# Side-chain swaps in a minibinder against a dehydratase

Target, a dehydratase from Alphaproteobacteria: MTTLRYIEDFAAGETFETGSHTPTEEEALAFARAHDPQSFHVDPAEARRHPIFQGLTLSGFHTIAITHRLIFERDIGHAWGLIGKGLDGLRWRRPVRPGDTLRVRGCVVAVAHEPGQPAGTLDVEIETLNQRDEAVMTFAVSTLVPSRIVLARKRNAA

Starting design, a 93-residue minibinder: SRSDAVLIRYILRHIFSRDRHRRRRGWRAFRQNRRSLRRFADSFDDAEDRALYERAMAILDRIDDSGSGDSLDEEDSEALSRVAQRLLRVLER

Co-folded model of the target and the binder:
């Protein structure tokens, strides 16, 4: 069990890394058929003929799902869990294919908490990396994180 | 380091946002990481790349010190945009 972390427990410059995941062709096809059934994601023969991809690729949305799952499994300890307020600047930088091994690196770029507010915002830059340490996807995420101090005051005042 | 390059990319992308809240987050990140960003200048082997980086940081410092970070005038925006585009290419090599 991870010790719960509140907004007071995070600092700018803090980093984390996740475990990894290697999607299979079966996983890639299943996700694409359900959520993004473009020919170059669901039909290997058509994907091989595609002038840009030249082979089956994961849906970009599948890469987002894998990234979130890896962050979740890392269990960074956010007291209210991973409550996302938004994603900014999402870029799919490289194709991802079945057999690529993905992992995630995060960097806390800023912590915002106004005194007296029951929660603050943690801003994190996310990189999804392949087995060659190349970023295949990048984005910033803002998460809502409670204040230990303010919540303790509210509980006592109630 | 990789963390420093990540921070700079974040800052540069956010301070040009049309959304005031994203601009504030960018400036907050700059202020909270100033010491680390200054040390990062030493990471550049190429003198031109280092000079480019130092020019970007000097522009950011001036704007932050003036208190005009939420709104850039046209001259500062153009100067910073040119430097930012070149710097982002350097950081992605």
């Amino acid at each position: 069990m991870t010790t719960l972390r509140y907004i007071e427990d995070f600092a700018a410059g803090e980093t984390f890394e996740t475990g990894s995941h290697t999607p299979t062709e079966e996983e890639a096809l299943a996700f694409a058929r359900a959520h993004d059934p473009q020919s170059f994601h669901v039909d290997p023969a058509e994907a091989r003929r595609h002038p840009i991809f030249q082979g089956l690729t994961l849906s970009g949305f599948h890469t987002i799902a894998i990234t979130h799952r890896l962050i979740f499994e890392r269990d960074i300890g956010h007291a209210w869990g991973l409550i996302g307020k938004g994603l900014d600047g999402l870029r799919w930088r490289r194709p991802v294919r079945p057999g690529d091994t993905l992992r995630v690196r995060g960097c806390v770029v800023a912590v915002a908490h106004e005194p007296g507010q029951p929660a603050g915002t943690l801003d994190v830059e996310i990189e999804t990396l392949n087995q060659r340490d190349e970023a295949v996807m990048t984005f910033a995420v803002s998460t809502l994180v409670p204040s230990r101090i303010v919540l303790a005051r509210k509980r006592n005042a109630a | 380091s990789r963390s420093d390059a990540v921070l700079i990319r974040y800052i540069l992308r956010h301070i040009f946002s049309r959304d005031r809240h994203r601009r504030r987050r960018g400036w907050r990140a700059f202020r909270q990481n100033r010491r680390s960003l200054r040390r990062f200048a030493d990471s550049f082997d190429d003198a031109e790349d280092r000079a480019l980086y130092e020019r970007a940081m000097a522009i950011l410092d001036r704007i932050d010190d003036s208190g005009s970070g939420d709104s850039l005038d046209e001259e500062d925006s153009e100067a910073l945009s040119r430097v930012a585009q070149r710097l982002l290419r350097v950081l992605e090599r």

Nothing here was measured: the structures, and every judgment about binding drawn from them, came from computational prediction.

The site lay mainly on the target's β-strands, where small and nonpolar residues (V109, A110, A112, A140) sat near acidic ones (D88, D123, E125, E127) and the basic R93 and R105. The starting binder met this surface with two helices. Helix 1 brought V6, L7 and Y10 against the strands, while its R2 and R9 paired with target E127. Helix 2 formed salt bridges through R22 and R25, and hydrogen bonds to the target backbone through Q32 and N33.

Each variant was made from the baseline, meaning the best design up to that point, and compared with it. Swaps always refer to binder residues.

## Q32D

Binder Q32, in helix 2, lay against target A110 and hydrogen-bonded to the backbone of V111. With aspartate in its place, the variant was a far poorer predicted binder, and the swap was dropped.

The complex could not be modelled reliably, so there were no new contacts to read. Aspartate is shorter than glutamine, carries a charge and normally cannot donate a hydrogen bond. Any of these differences could have spoiled the contact with the target backbone.

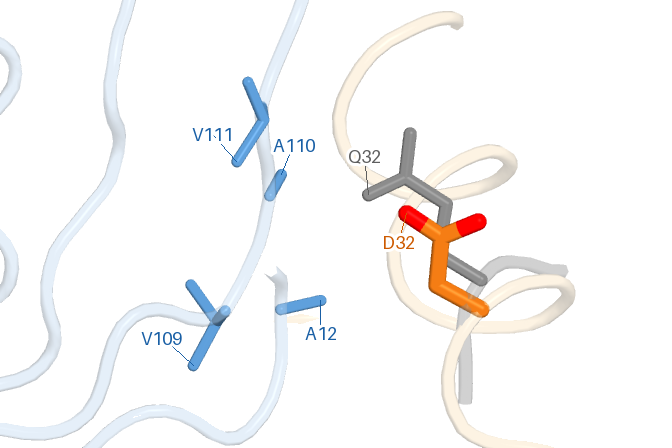
Q32D beside target A12, V109, A110 and V111, with the old side chain in gray, the new one in orange and target residues in blue. The close-ups each come from a single predicted structure, whose polar contacts are dashed; only those that persist from model to model count as bonds in the text.

## L7D, R22W and Q32L

In helix 1, L7 rested on target V109. In helix 2, R22 paired with target D88, and Q32 bonded to the backbone of V111. Swapping all three gave a large predicted loss, so the starting design remained the baseline.

No dependable binding arrangement emerged. The variant put a charge at a nonpolar contact, replaced a salt bridge partner with a bulky ring and removed a hydrogen-bonding amide. Each was a plausible cause, but their effects could not be separated.

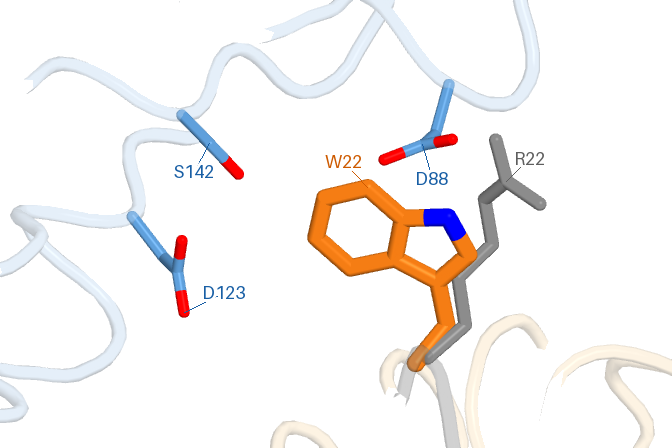
R22W near target D88, D123 and S142, with the variant overlaid on the baseline's pose.

## R2F, S3A and A5R

These swaps clustered at the start of helix 1. R2 formed a salt bridge with target E127 but also pressed against the like-charged R105. S3 grazed target T15 and C107, and A5 had no consistent partner. The variant ranked higher and became the baseline, carrying all three swaps forward.

F2 spread across target T15, R105, G106, C107 and E127. A3 touched as lightly as serine had, R5 sat near target R105, and binder Y10 gained contact with D123. A flat ring can cover the space over a glycine and lie along an arginine without repelling it, which made F2 an attractive explanation. This comparison, however, credited only the group.

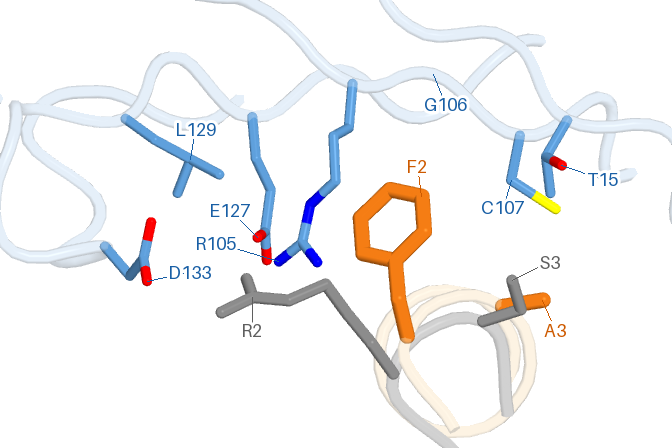
R2F and S3A among target T15, R105, G106, C107, E127, L129 and D133.

## R13N

In the new baseline, R13 of helix 1 touched target G89 and formed a salt bridge with E125. Shortening it to asparagine left predicted affinity about the same, and R13 was retained.

N13 made no lasting contact with the target. The arginine's interactions therefore seemed to add little, perhaps because water competes well for charges at the rim of an interface.

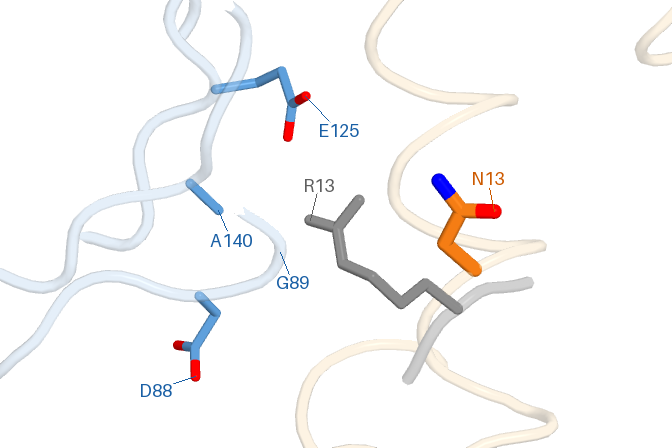
R13N with target D88, G89, E125 and A140.

## Y10F

Y10, in helix 1, lay over target V109, D123, E125 and A140, and hydrogen-bonded to D123. Phenylalanine, the same ring without the hydroxyl, produced a predicted gain. The swap joined the baseline.

F10 kept the same neighbours and lost the hydrogen bond, so the contacts alone did not explain the result. One possibility was that the hydroxyl cost more to pull out of water than its bond repaid.

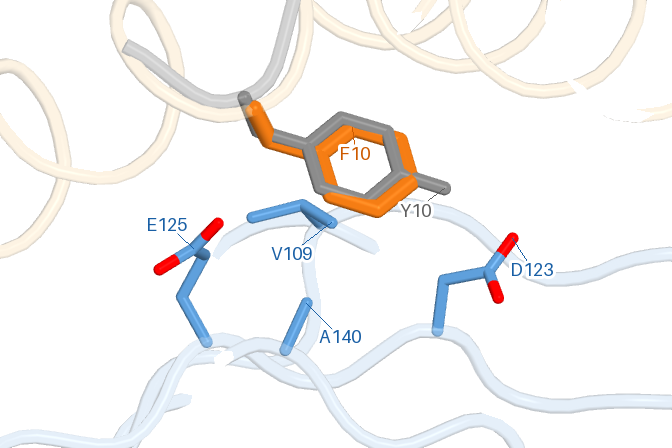
Y10F over target V109, D123, E125 and A140.

## R5L, R13M and A29S

By now R5 formed a salt bridge with target E127, while still lying near R105. R13 contacted target G89 and E125, and A29 in helix 2 brushed V109 and A110. The triple variant ranked far lower, and none of its swaps was kept.

The prediction gave no trustworthy placement for the binder. Since R13N had been tolerated, losing the R13 contacts seemed an unlikely sole cause. Removing the R5 salt bridge, stripping two positive charges at once or placing a hydroxyl beside V109 might each have contributed.

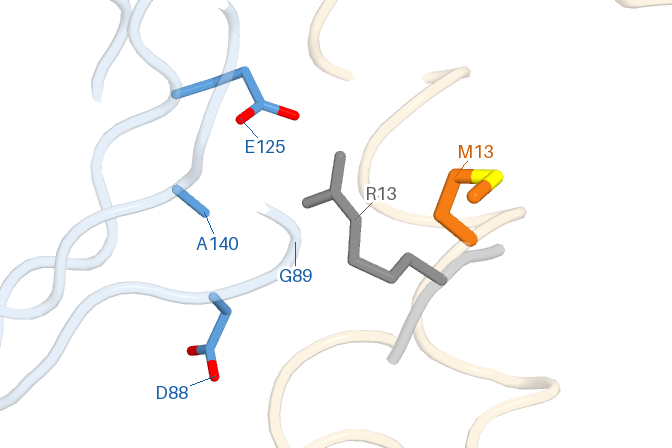
R13M near target D88, G89, E125 and A140.

## A3K

Binder A3 made only glancing contact with target G13, T15 and C107. A lysine here ranked level with the baseline, which kept its alanine.

K3 lay more fully against G13 and C107, with no salt bridge. The position apparently had room for a long side chain but offered little reward for it.

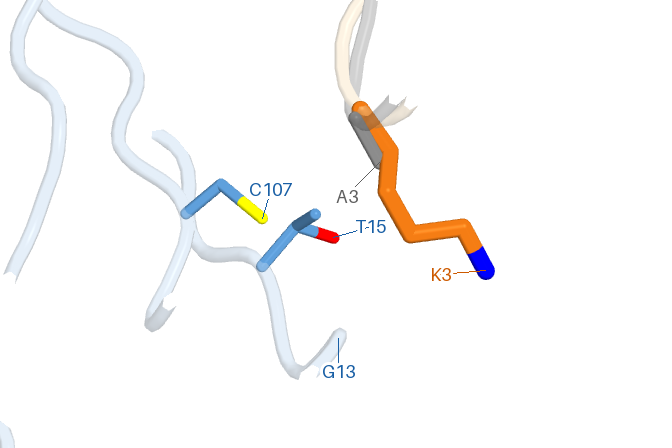
A3K beside target G13, T15 and C107.

## A3V

The same lightly touching alanine was next swapped for valine, which is branched and more hydrophobic. There was no appreciable predicted gain or loss, and A3 stayed.

V3 settled against target C107. Together with the lysine variant, this suggested a tolerant position where extra contact did not amount to stronger predicted binding.

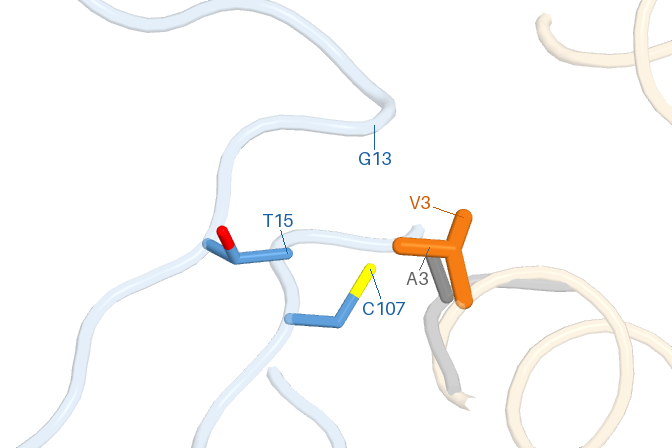
A3V beside target G13, T15 and C107.

## R9V

R9, in helix 1, bridged to both E125 and E127 of the target, although it also came close to the positive R93. Predicted affinity was lower with valine, so the swap was discarded.

V9 had no persistent contact with the target, and binder R13 now lay near R93. The paired glutamates probably rewarded a long, positive side chain by more than R93 penalized it. Valine's weak preference for helices may have added to the loss.

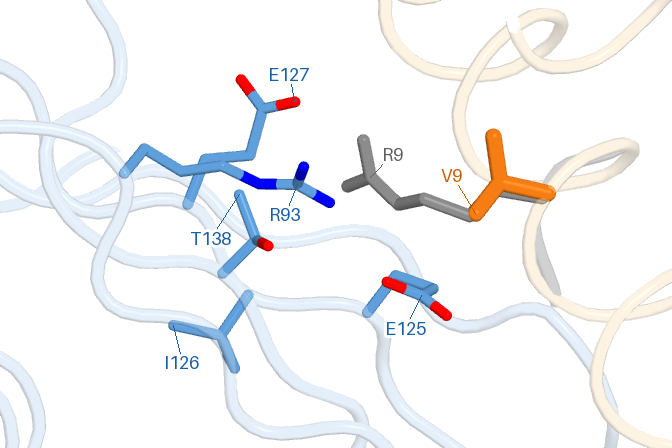
R9V with target R93, E125, I126, E127 and T138.

## F2L

The ring of F2 covered target T15, R105, G106, C107 and E127. Leucine, nonpolar but smaller, made this a much poorer predicted binder. F2 remained in the baseline.

L2 held on to R105 alone, and binder F10, two helical turns away, lost its contact with E125. This single swap showed that the baseline depended on position 2. Hydrophobicity alone seemed insufficient: the broad ring probably filled the patch and helped seat the rest of helix 1.

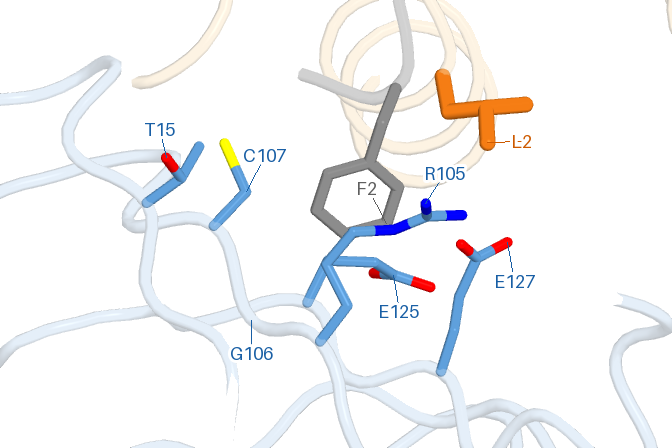
F2L among target T15, R105, G106, C107, E125 and E127.

## R22K, A58R and S77R

R22 paired with target D88, whereas A58 in helix 3 and S77 in helix 4 had no regular target partners. Swapped together, they left the ranking essentially unchanged, and the baseline stood.

K22 preserved the salt bridge, and neither new arginine engaged the target. That fitted a conservative swap at the interface accompanied by two outside it.

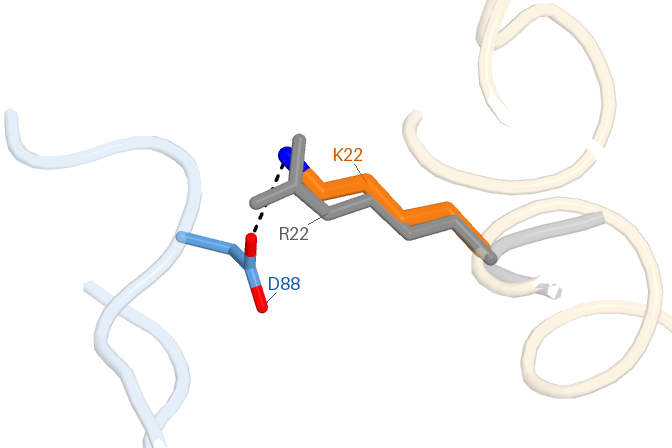
R22K facing target D88.

## A29P

A29 sat within helix 2, just touching target V109 and A110. A large predicted loss followed its swap to proline, which was not adopted.

No reliable complex was obtained. Proline lacks the backbone NH that a helix needs and tends to kink it. A distortion here could have displaced binder R25, Q32 and N33, however little the alanine itself touched.

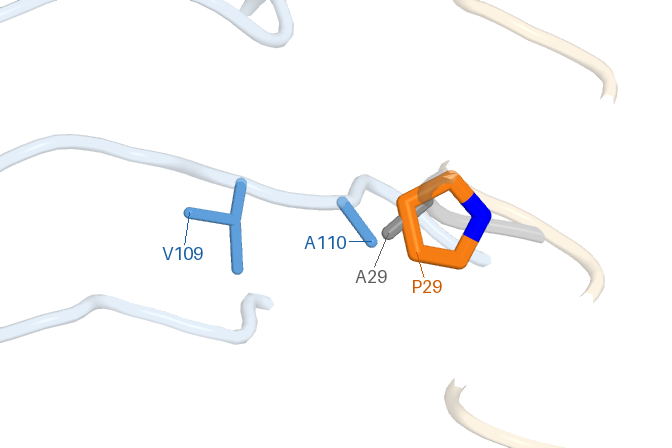
A29P next to target V109 and A110.

## F10R

F10 contacted both nonpolar residues (V109, A140) and acidic ones (D123, E125) on the target. The arginine variant ranked far below the baseline, and phenylalanine stayed.

The binder's position became too uncertain to assign contacts. Despite the nearby acids, this spot seemed to call for a nonpolar ring. That reading fitted all three residues seen here: phenylalanine ranked above the more polar tyrosine, and charged arginine fared poorly.

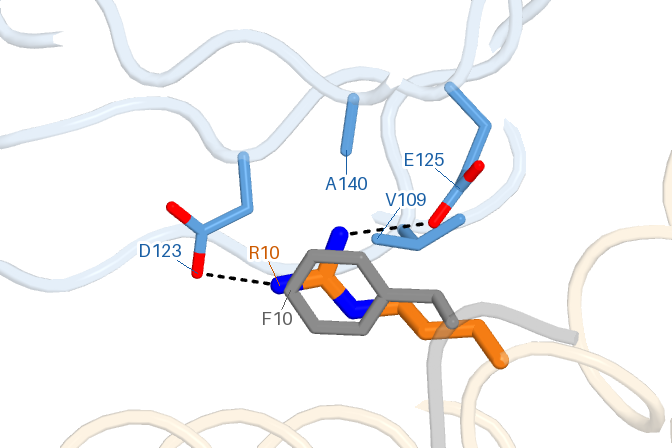
F10R over target V109, D123, E125 and A140.

## R22I

Isoleucine was tried in place of R22, the helix 2 partner of target D88. Predicted affinity hardly moved, and the arginine was left in place.

I22 did not engage the target, so this salt bridge appeared dispensable, perhaps because binder R25 also paired with D88 in the baseline. In hindsight, losing the R22 charge was unlikely to explain the earlier variant containing R22W, although tryptophan's bulk was never tested alone.

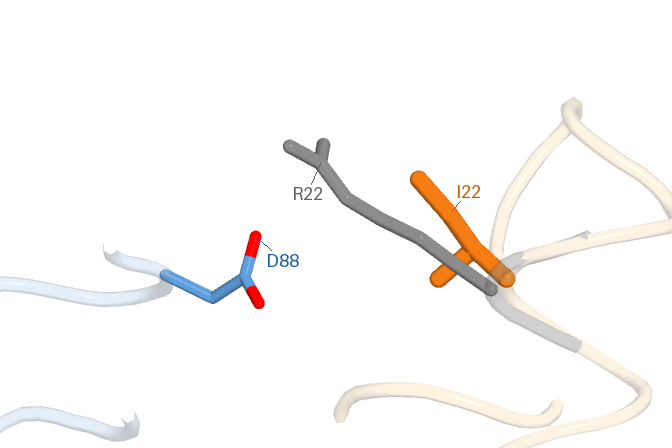
R22I facing target D88.

## L7I

L7, in helix 1, leaned on target V109. Its isomer isoleucine gave a better predicted binder, which became the baseline.

I7 kept the V109 contact and added C107. Isoleucine branches closer to the backbone than leucine, and that shape probably fitted these neighbouring strand residues more snugly, with no added size or charge.

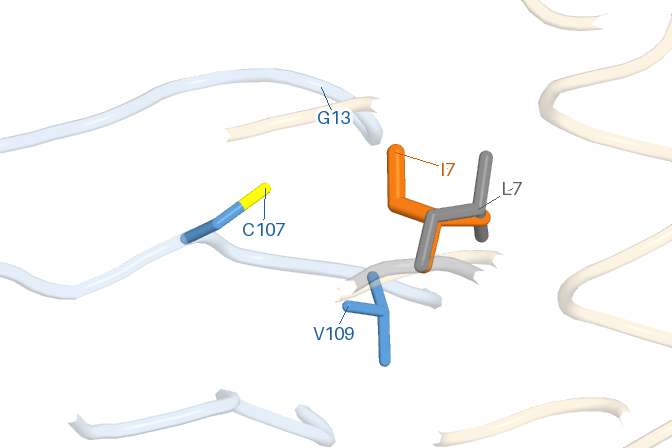
L7I beside target G13, C107 and V109.

## The final design

Best design overall: SFADRVIIRFILRHIFSRDRHRRRRGWRAFRQNRRSLRRFADSFDDAEDRALYERAMAILDRIDDSGSGDSLDEEDSEALSRVAQRLLRVLER

This design carried R2F, S3A, A5R, L7I and Y10F, all in helix 1. It ranked far higher than the start, and its interface was predicted with confidence. Helix 2 kept its salt bridges and its hydrogen bonds to the target, and the unchanged E92 of helix 4 paired with target R93.

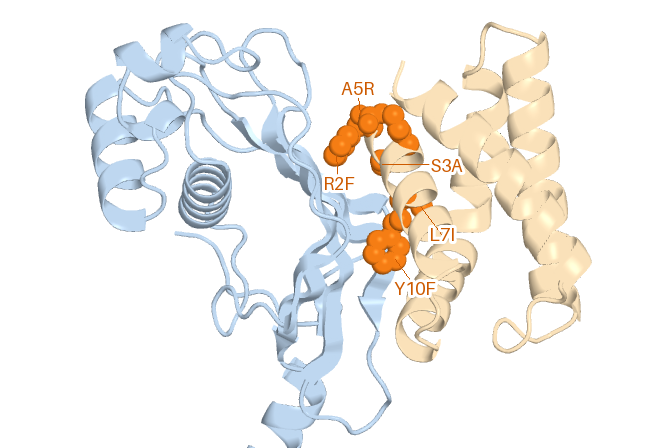
The final complex, with the target in pale blue, the binder in pale orange and the side chains that differ from the start as orange spheres.

## What this target wants from a binder

The predictions favored a well-fitted nonpolar face on helix 1: phenylalanine at position 2 over target R105, G106 and C107, isoleucine at 7 against C107 and V109, and phenylalanine at 10 over V109 and A140. Beside that face, they favored arginine at 9, reaching target E125 and E127. On helix 2, they supported glutamine at 32 for its bond to the target backbone. Binder R5, V6, R25, R28 and N33 also made contacts, but none was tested alone.

Positions 3, 13 and 22 tolerated the single swaps tried, so neither added contact nor a modelled salt bridge guaranteed a benefit. The changes to avoid, by these predictions, were leucine at 2, valine at 9, arginine at 10, aspartate at 32 and proline at 29 within helix 2.